# Fitting an antibody to an integron gene cassette protein

The surface this antibody covers is a group of helices bordered by loops, where aromatic side chains sit among acidic and basic ones. It belongs to a bacterial integron gene cassette protein, and the sequence shown may be just one domain.

Target sequence: MTNFTSRELSKHERWVIAYEELVASLTDGFDMSIYEYTNDVSCRQRLEDERTEPGVQELWQRVELADSRLQEILRPTKRCIHGSYPPECFWYWGYPPNSPELESDLKAIDAL

Starting antibody Fv, with its VH and VL chains: VH: EVQLVESGGGVVQPGRSLRLSCAASEFTNIYSIFHWVRQAPGKGLEWVALILGEGTNKYYADSVKGRFTISRDNSKNTLYLQMNSLRAEDTAVYYCARSEIFPPPDSLNRRVWGQGTTVTVSS VL: EIVMTQSPAFMSATPGDKVNISCKASQDLIFFVNWYQQKPGEAAIFIIQEADILLPGISPRFSGSGYGTDFTLTINNIESEDAAYYFCLQRKKSPNTFGGGTKVEIK

Predicted starting complex, target first:
């Protein structure tokens, strides 16, 4: 078991903070391509993939709160926008409003 | 698995044009992103351009904007880089590469670089 | 754009050594760093995804670690076949940018 100091965030805390910050920023829209967008939301997928890790389970209430907020922001897509994930992976089945470059990219892959 | 083979390099004078091709063994996936990347002699790698979807969205490095055009022809499984107004600093080995919008979580083969084609711009 | 600073540029190792190669980013990458191996005259091959995920078919002697801005590729029990050029790539933000590379020689 690895102890971290009280002054340093664990890698899982950093991932959760990144996800929380992403969700907060998406209320104002998104001004980059699908490439940056799917990278950003993949933090949530990595948390899902490691959900059984104690470090992730300790933080899961924060993840669930951010999930609630993200689900209120996202508009639906016609298909998964990254990988082959089921609709339960909602972060890959939506896009924020006010995202013109991303919307153009989504149309290019027949997701809108 | 995807294999990529670049061609069309050569020696050209500054100000001239050259068209690079990248033949792909599997090309029809609209979810793939194709890139051109270059490496000048003795230098690190530099991203050049990418193309998304069926060829509608294209992005370029500032160093090549207005001079280079990336395109794809899905019927021929081929990616192109049209390079106009070539400069000496464009001298490099040019690679095509693929990244995935839809990678399977357990994909065994994410190795999608070609072997390169050499462009030399000199008088 | 995000600057990737890779070190060392060159190293010489003896079979059996443990080797560490560092990439430091000018911005927080979370885990969006990939590692590649390129042998002379060959295409680069992908060895580590997202900081620490070893790709299938790659020797378990290779590992990755790090988060944020500091990332490390580790080669345990290095073998002569590992002589190659190694480089990191950030894929968090376009344009994707590469580390300067590390040439590893085996004596």

Every structure here is predicted, and every binding outcome is computed from those structures rather than measured. Numbering runs sequentially along each chain and follows no antibody scheme. Binder residues carry VH or VL, and residues without a prefix are the target's. Each round mutates the baseline, meaning the best design so far.

## The R79 loop and the charged flanks

Round 1 makes VH Y31W in CDR-H1. When it is modeled, the complex is about as stable as before, and the baseline stays. The tyrosine hydrogen bonds to R79 and lies against R79 and I109. Tryptophan keeps that packing without the bond. Elsewhere, VH Y59 meets S33 and VL R91 loses a hydrogen bond to N39. The larger ring brings no clear net benefit.

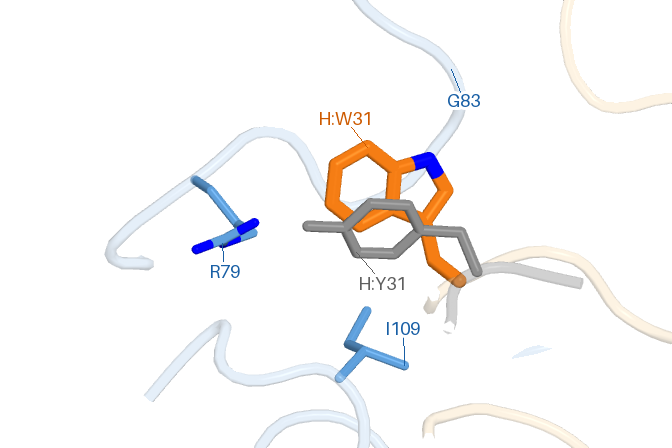
VH Y31W near R79, G83 and I109, with the old side chain gray, the new one orange and target residues blue. In every panel, a dashed line is a polar contact in that particular model; only those that persist from model to model count as bonds in the text.

Round 2 pairs VH N57H in CDR-H2 with VL D52F in CDR-L2. The prediction flags a possible large loss of affinity, and the pair is dropped. Histidine preserves the asparagine's hydrogen bond and packing with D105. Phenylalanine rests against K11 and W15, but cannot make the aspartate's salt bridges to K11 and R46. Removing an acid from this basic patch is a plausible cause, even though VL E50 picks up a bridge to R46.

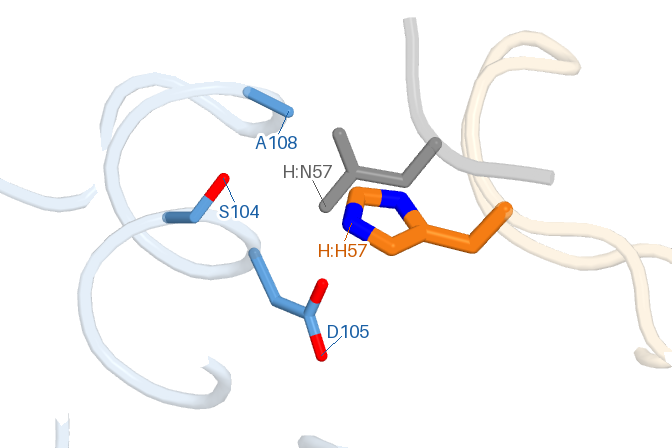
VH N57H beside target residues S104, D105 and A108.

## Along the helix from Y35 to R46

Round 3 makes VL S94A in CDR-L3. Carrying it, the binder is predicted to bind better, and this becomes the baseline. The backbone hydrogen bond to E36 survives, while the alanine methyl settles against Y35. VH L50 also reaches Y35 and VH Y59 engages S33, although VH I30 and VH L52 lose some packing. The likely lesson is that the Y35 ring prefers a nonpolar neighbor here to a hydroxyl.

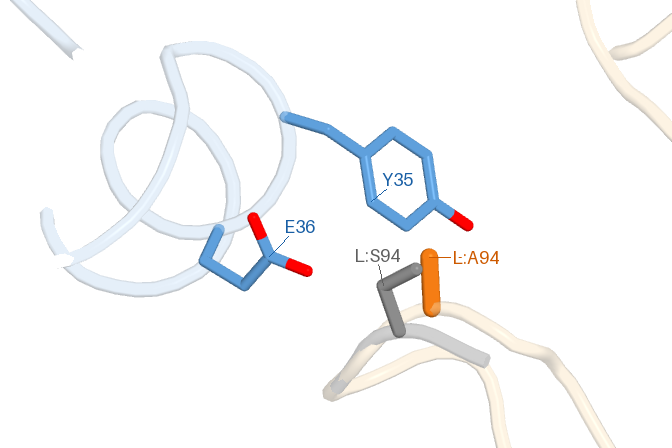
VL S94A beside target residues Y35 and E36.

Round 4 tries VL F32R/E50P, in CDR-L1 and CDR-L2. With these included, the binder is expected to fall far short of the baseline, so neither is kept. Beforehand, the phenylalanine leans on N39 and the glutamate has a backbone hydrogen bond with R46. The variant cannot be placed reliably on the target, so there are no new contacts to interpret. Charge replacing a ring, or proline constraining a loop, could each be disruptive.

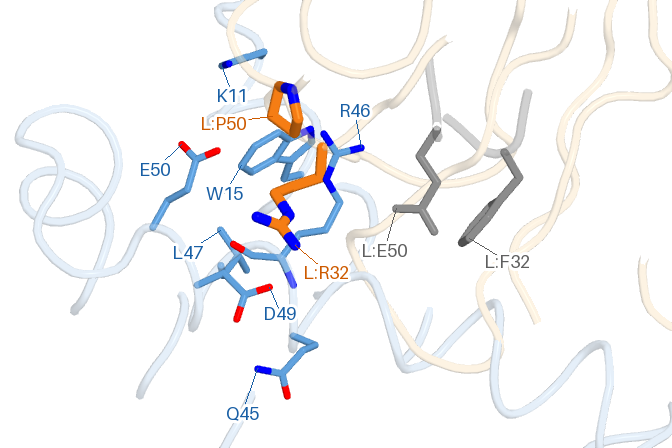
VL F32R/E50P laid onto the earlier design's pose, with target residues including K11, W15, R46 and D49.

Round 5 makes VL F31L/A94I, in CDR-L1 and CDR-L3. The computed effect on binding is roughly neutral, and the baseline stands. Where phenylalanine touches W15, C43 and R46, leucine touches W15 and A18. Isoleucine retains the alanine's contacts and adds packing against E36, which VL K93 loses. There appears to be room for a larger nonpolar group at VL 94, though the mutations could be offsetting each other.

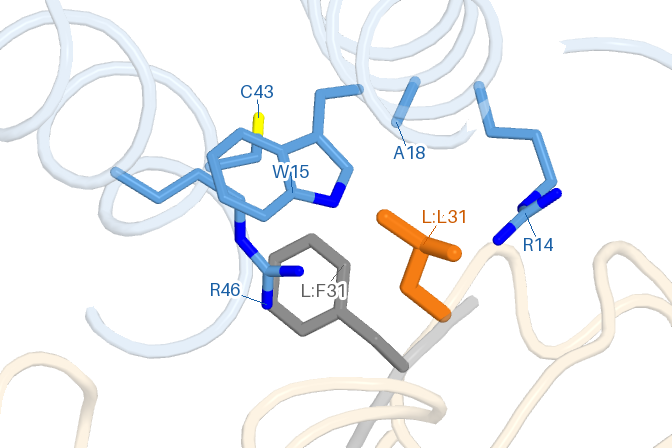
VL F31L among target residues R14, W15, A18, C43 and R46.

Round 6 introduces VL D52Y/K92W, in CDR-L2 and CDR-L3. In the model, the complex is strongly destabilized, and both are discarded. Tyrosine exchanges the aspartate's salt bridge to R46 for contact with K11 and W15. Tryptophan holds the backbone hydrogen bond to N39 and covers N39 and D40, but gives up the lysine's salt bridge to D40. The pose also shifts. Aromatic packing seems a poor substitute for charge pairing at one or both sites.

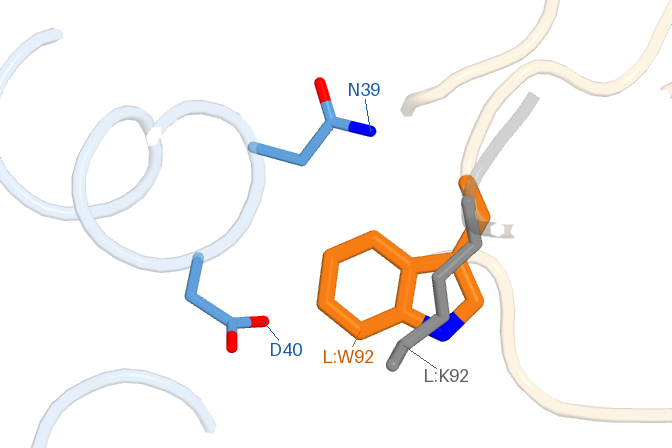
VL K92W next to target residues N39 and D40.

Round 7 combines VH N57M with VL F31S. The forecast is a possible no-op for affinity, and the baseline is retained. Methionine trades a hydrogen bond to D105 for packing against I34 and D105. Serine loses the phenylalanine's contacts with W15, C43 and R46 and finds no lasting replacement. Together with round 5, this suggests that the VL F31 ring contributes less than its contacts imply.

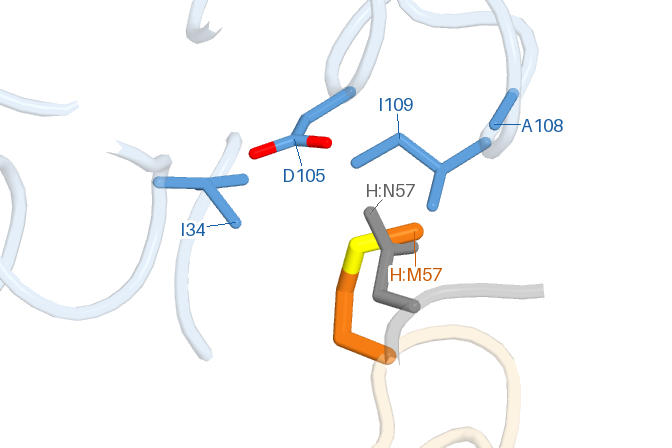
VH N57M with target residues I34, D105, A108 and I109.

## Around Y35, N39 and H82

Round 8 makes VH L50V in CDR-H2. With valine there, predicted binding is impaired, so leucine stays. Leucine reaches Y35, whereas valine, a carbon shorter, makes no consistent contact with the target. New packing of VH N57 on D105 and a salt bridge from VL D52 to K11 do not make up the difference. Hydrophobic character apparently helps here only with enough reach.

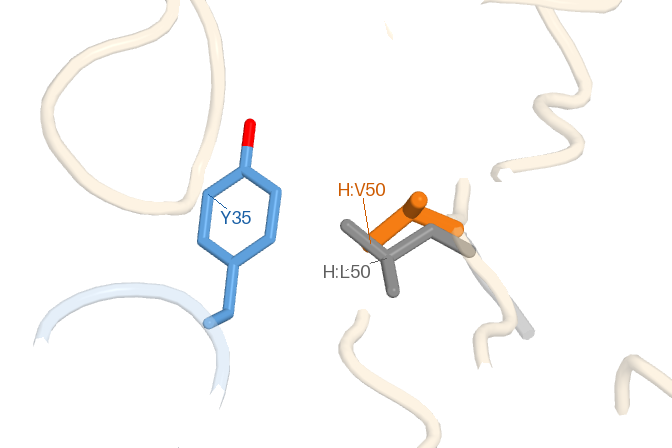
VH L50V beside target residue Y35.

Round 9 tries VH Y31W/I101W, in CDR-H1 and CDR-H3. With this pair in place, the binder is expected to outbind the baseline, and both are carried forward. At VH 31, tyrosine touches G83 in this baseline, and tryptophan adds R79 packing and a hydrogen bond to the G83 backbone. At VH 101, isoleucine meets only H82, while tryptophan spans Y35, T38 and H82, linking helix and loop. The neutral result in round 1 hints that VH I101W matters more, but it is untested alone and the background has changed.

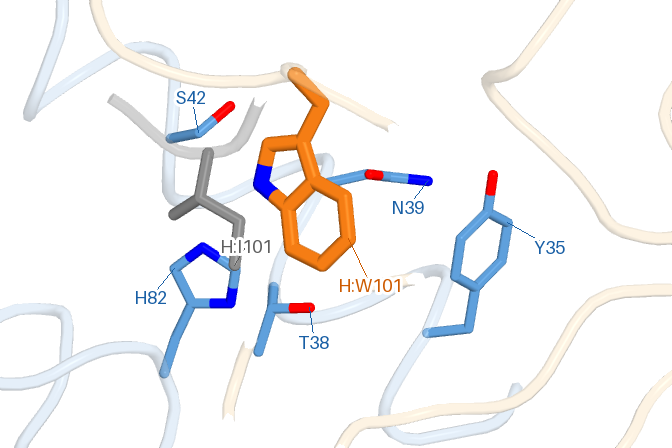
VH I101W with Y35, T38, N39, S42 and H82, the old binder laid onto the new pose.

Round 10 pairs VH W31H with VL F32D. The predicted effect is a large reduction in binding, and neither is adopted. Histidine only grazes R79 and loses the tryptophan's hold on G83. Aspartate hardly reaches N39 and S42, where phenylalanine lies against N39 and D40. The salt bridge from VH E54 to R79 also disappears. Lost packing at either site could be responsible, and an acid near D40 may add repulsion.

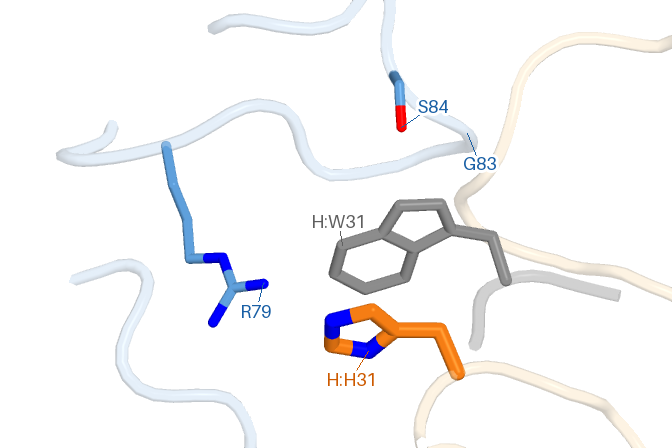
VH W31H near target residues R79, G83 and S84.

Round 11 makes VL K92Y/N96Y in CDR-L3. When these are modeled, the complex is much less stable, so the baseline holds. At VL 92, the backbone bond to N39 remains but the D40 salt bridge goes, as in round 6. At VL 96, a hydrogen bond to Y35 gives way to packing, and nearby VL R91 loses its backbone bond to Y35. This loop seems to depend on specific polar partners that bulkier rings do not replace.

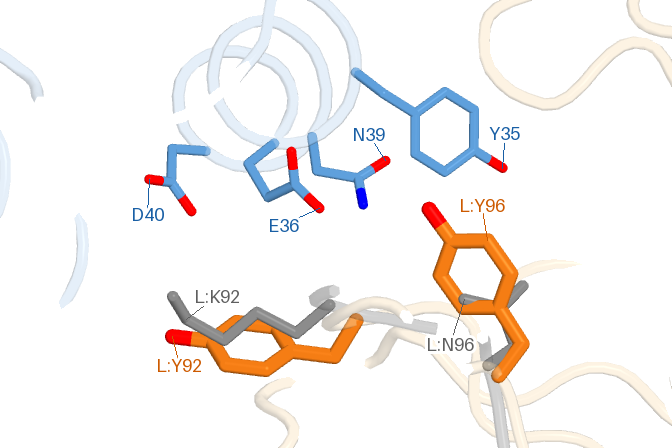
VL K92Y/N96Y with target residues Y35, E36, N39 and D40.

## The basic patch at R46 and the loops facing VH

Round 12 combines VH D106K in CDR-H3 with VL F31D. The prediction signals a possible affinity gain, and the pair joins the baseline. Aspartate gives up the ring's packing on W15, A18, C43 and R46 for a salt bridge to R46. Around it, VL D52 pairs with K11, VL Y67 bonds to the R14 backbone and VH F102 moves from H82 to R46. Charge matching is an appealing explanation, since leucine and serine at VL 31 came with no gain. VH 106 has no persistent target contact before or after, but an indirect contribution cannot be excluded.

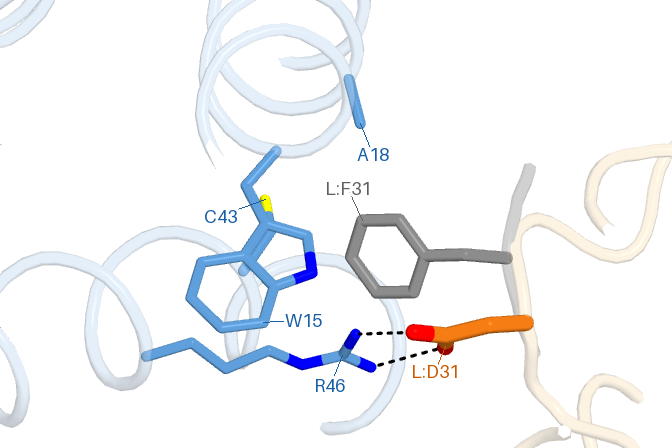
VL F31D among target residues W15, A18, C43 and R46.

Round 13 makes VH I30L in CDR-H1. Carrying it, the binder is essentially unchanged in predicted binding, and isoleucine is retained. Isoleucine rests on G83, while leucine finds no stable partner. That contact probably contributes little.

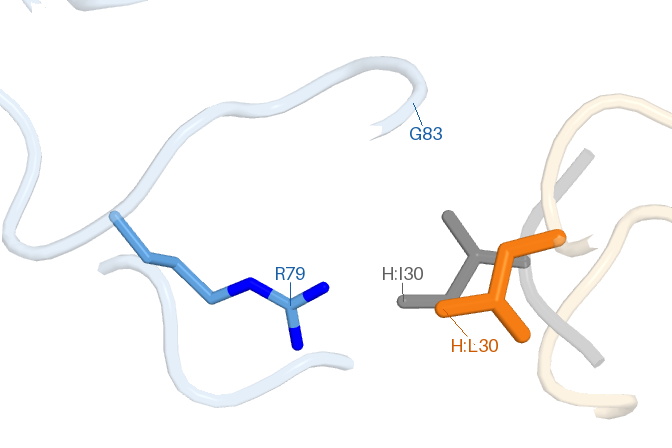
VH I30L near target residues R79 and G83.

Round 14 tries VH E54P/Y59S in CDR-H2. With both included, the binder is expected to track the baseline closely, and they are not taken up. Proline replaces the R79 salt bridge with packing against I109. Serine loses the tyrosine's hydrogen bond to S33 and its packing on S33 and Y35, while VH W31 gains contact with I81. Either the lost interactions are modest or the new packing compensates, and the contacts do not settle which.

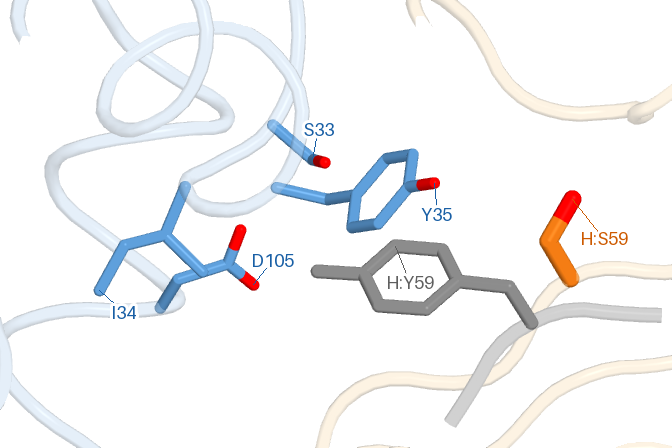
VH Y59S with target residues S33, I34, Y35 and D105.

## The whole interface

The best design is the one from round 12, carrying VH Y31W/I101W/D106K and VL F31D/S94A. It is predicted to bind far better than the start, and its interface is modeled with confidence.

Final sequence: VH: EVQLVESGGGVVQPGRSLRLSCAASEFTNIWSIFHWVRQAPGKGLEWVALILGEGTNKYYADSVKGRFTISRDNSKNTLYLQMNSLRAEDTAVYYCARSEWFPPPKSLNRRVWGQGTTVTVSS VL: EIVMTQSPAFMSATPGDKVNISCKASQDLIDFVNWYQQKPGEAAIFIIQEADILLPGISPRFSGSGYGTDFTLTINNIESEDAAYYFCLQRKKAPNTFGGGTKVEIK

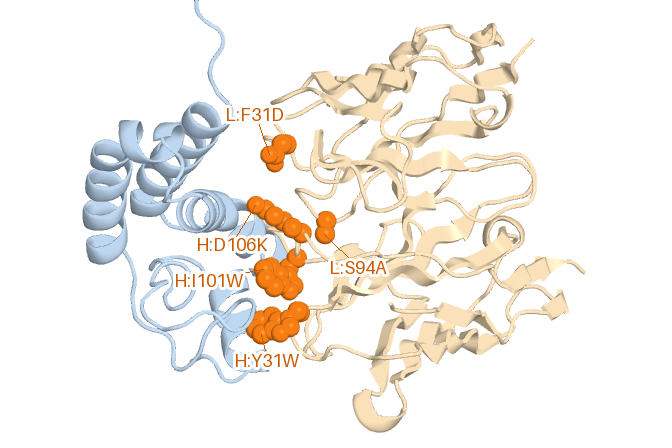
The final complex, with the target pale blue, the binder pale orange and side chains that differ from the start as orange spheres.

The predictions favor a binder that surrounds Y35 with nonpolar groups: leucine rather than the shorter valine at VH 50, and alanine at VL 94, where isoleucine also appears tolerated. They favor tryptophans at VH 31 and VH 101 as a pair, which in the final model lie against G83 and H82 respectively.

They also favor matched charges, with VL K92 facing D40, VL D52 facing K11, and VL D31, introduced alongside VH K106, facing R46. Close by, VL F32 supplies a ring against N39 and VL N96 a hydrogen bond to Y35. VH 30, 54, 57 and 59 look more forgiving.

The changes to avoid are aromatic replacements at VL 52, 92 and 96, and charged ones at VL 32, with caution also due for proline at VL 50 and histidine at VH 31 or 57. Each comes with a large predicted loss, though always beside a second mutation, so individual blame remains an inference.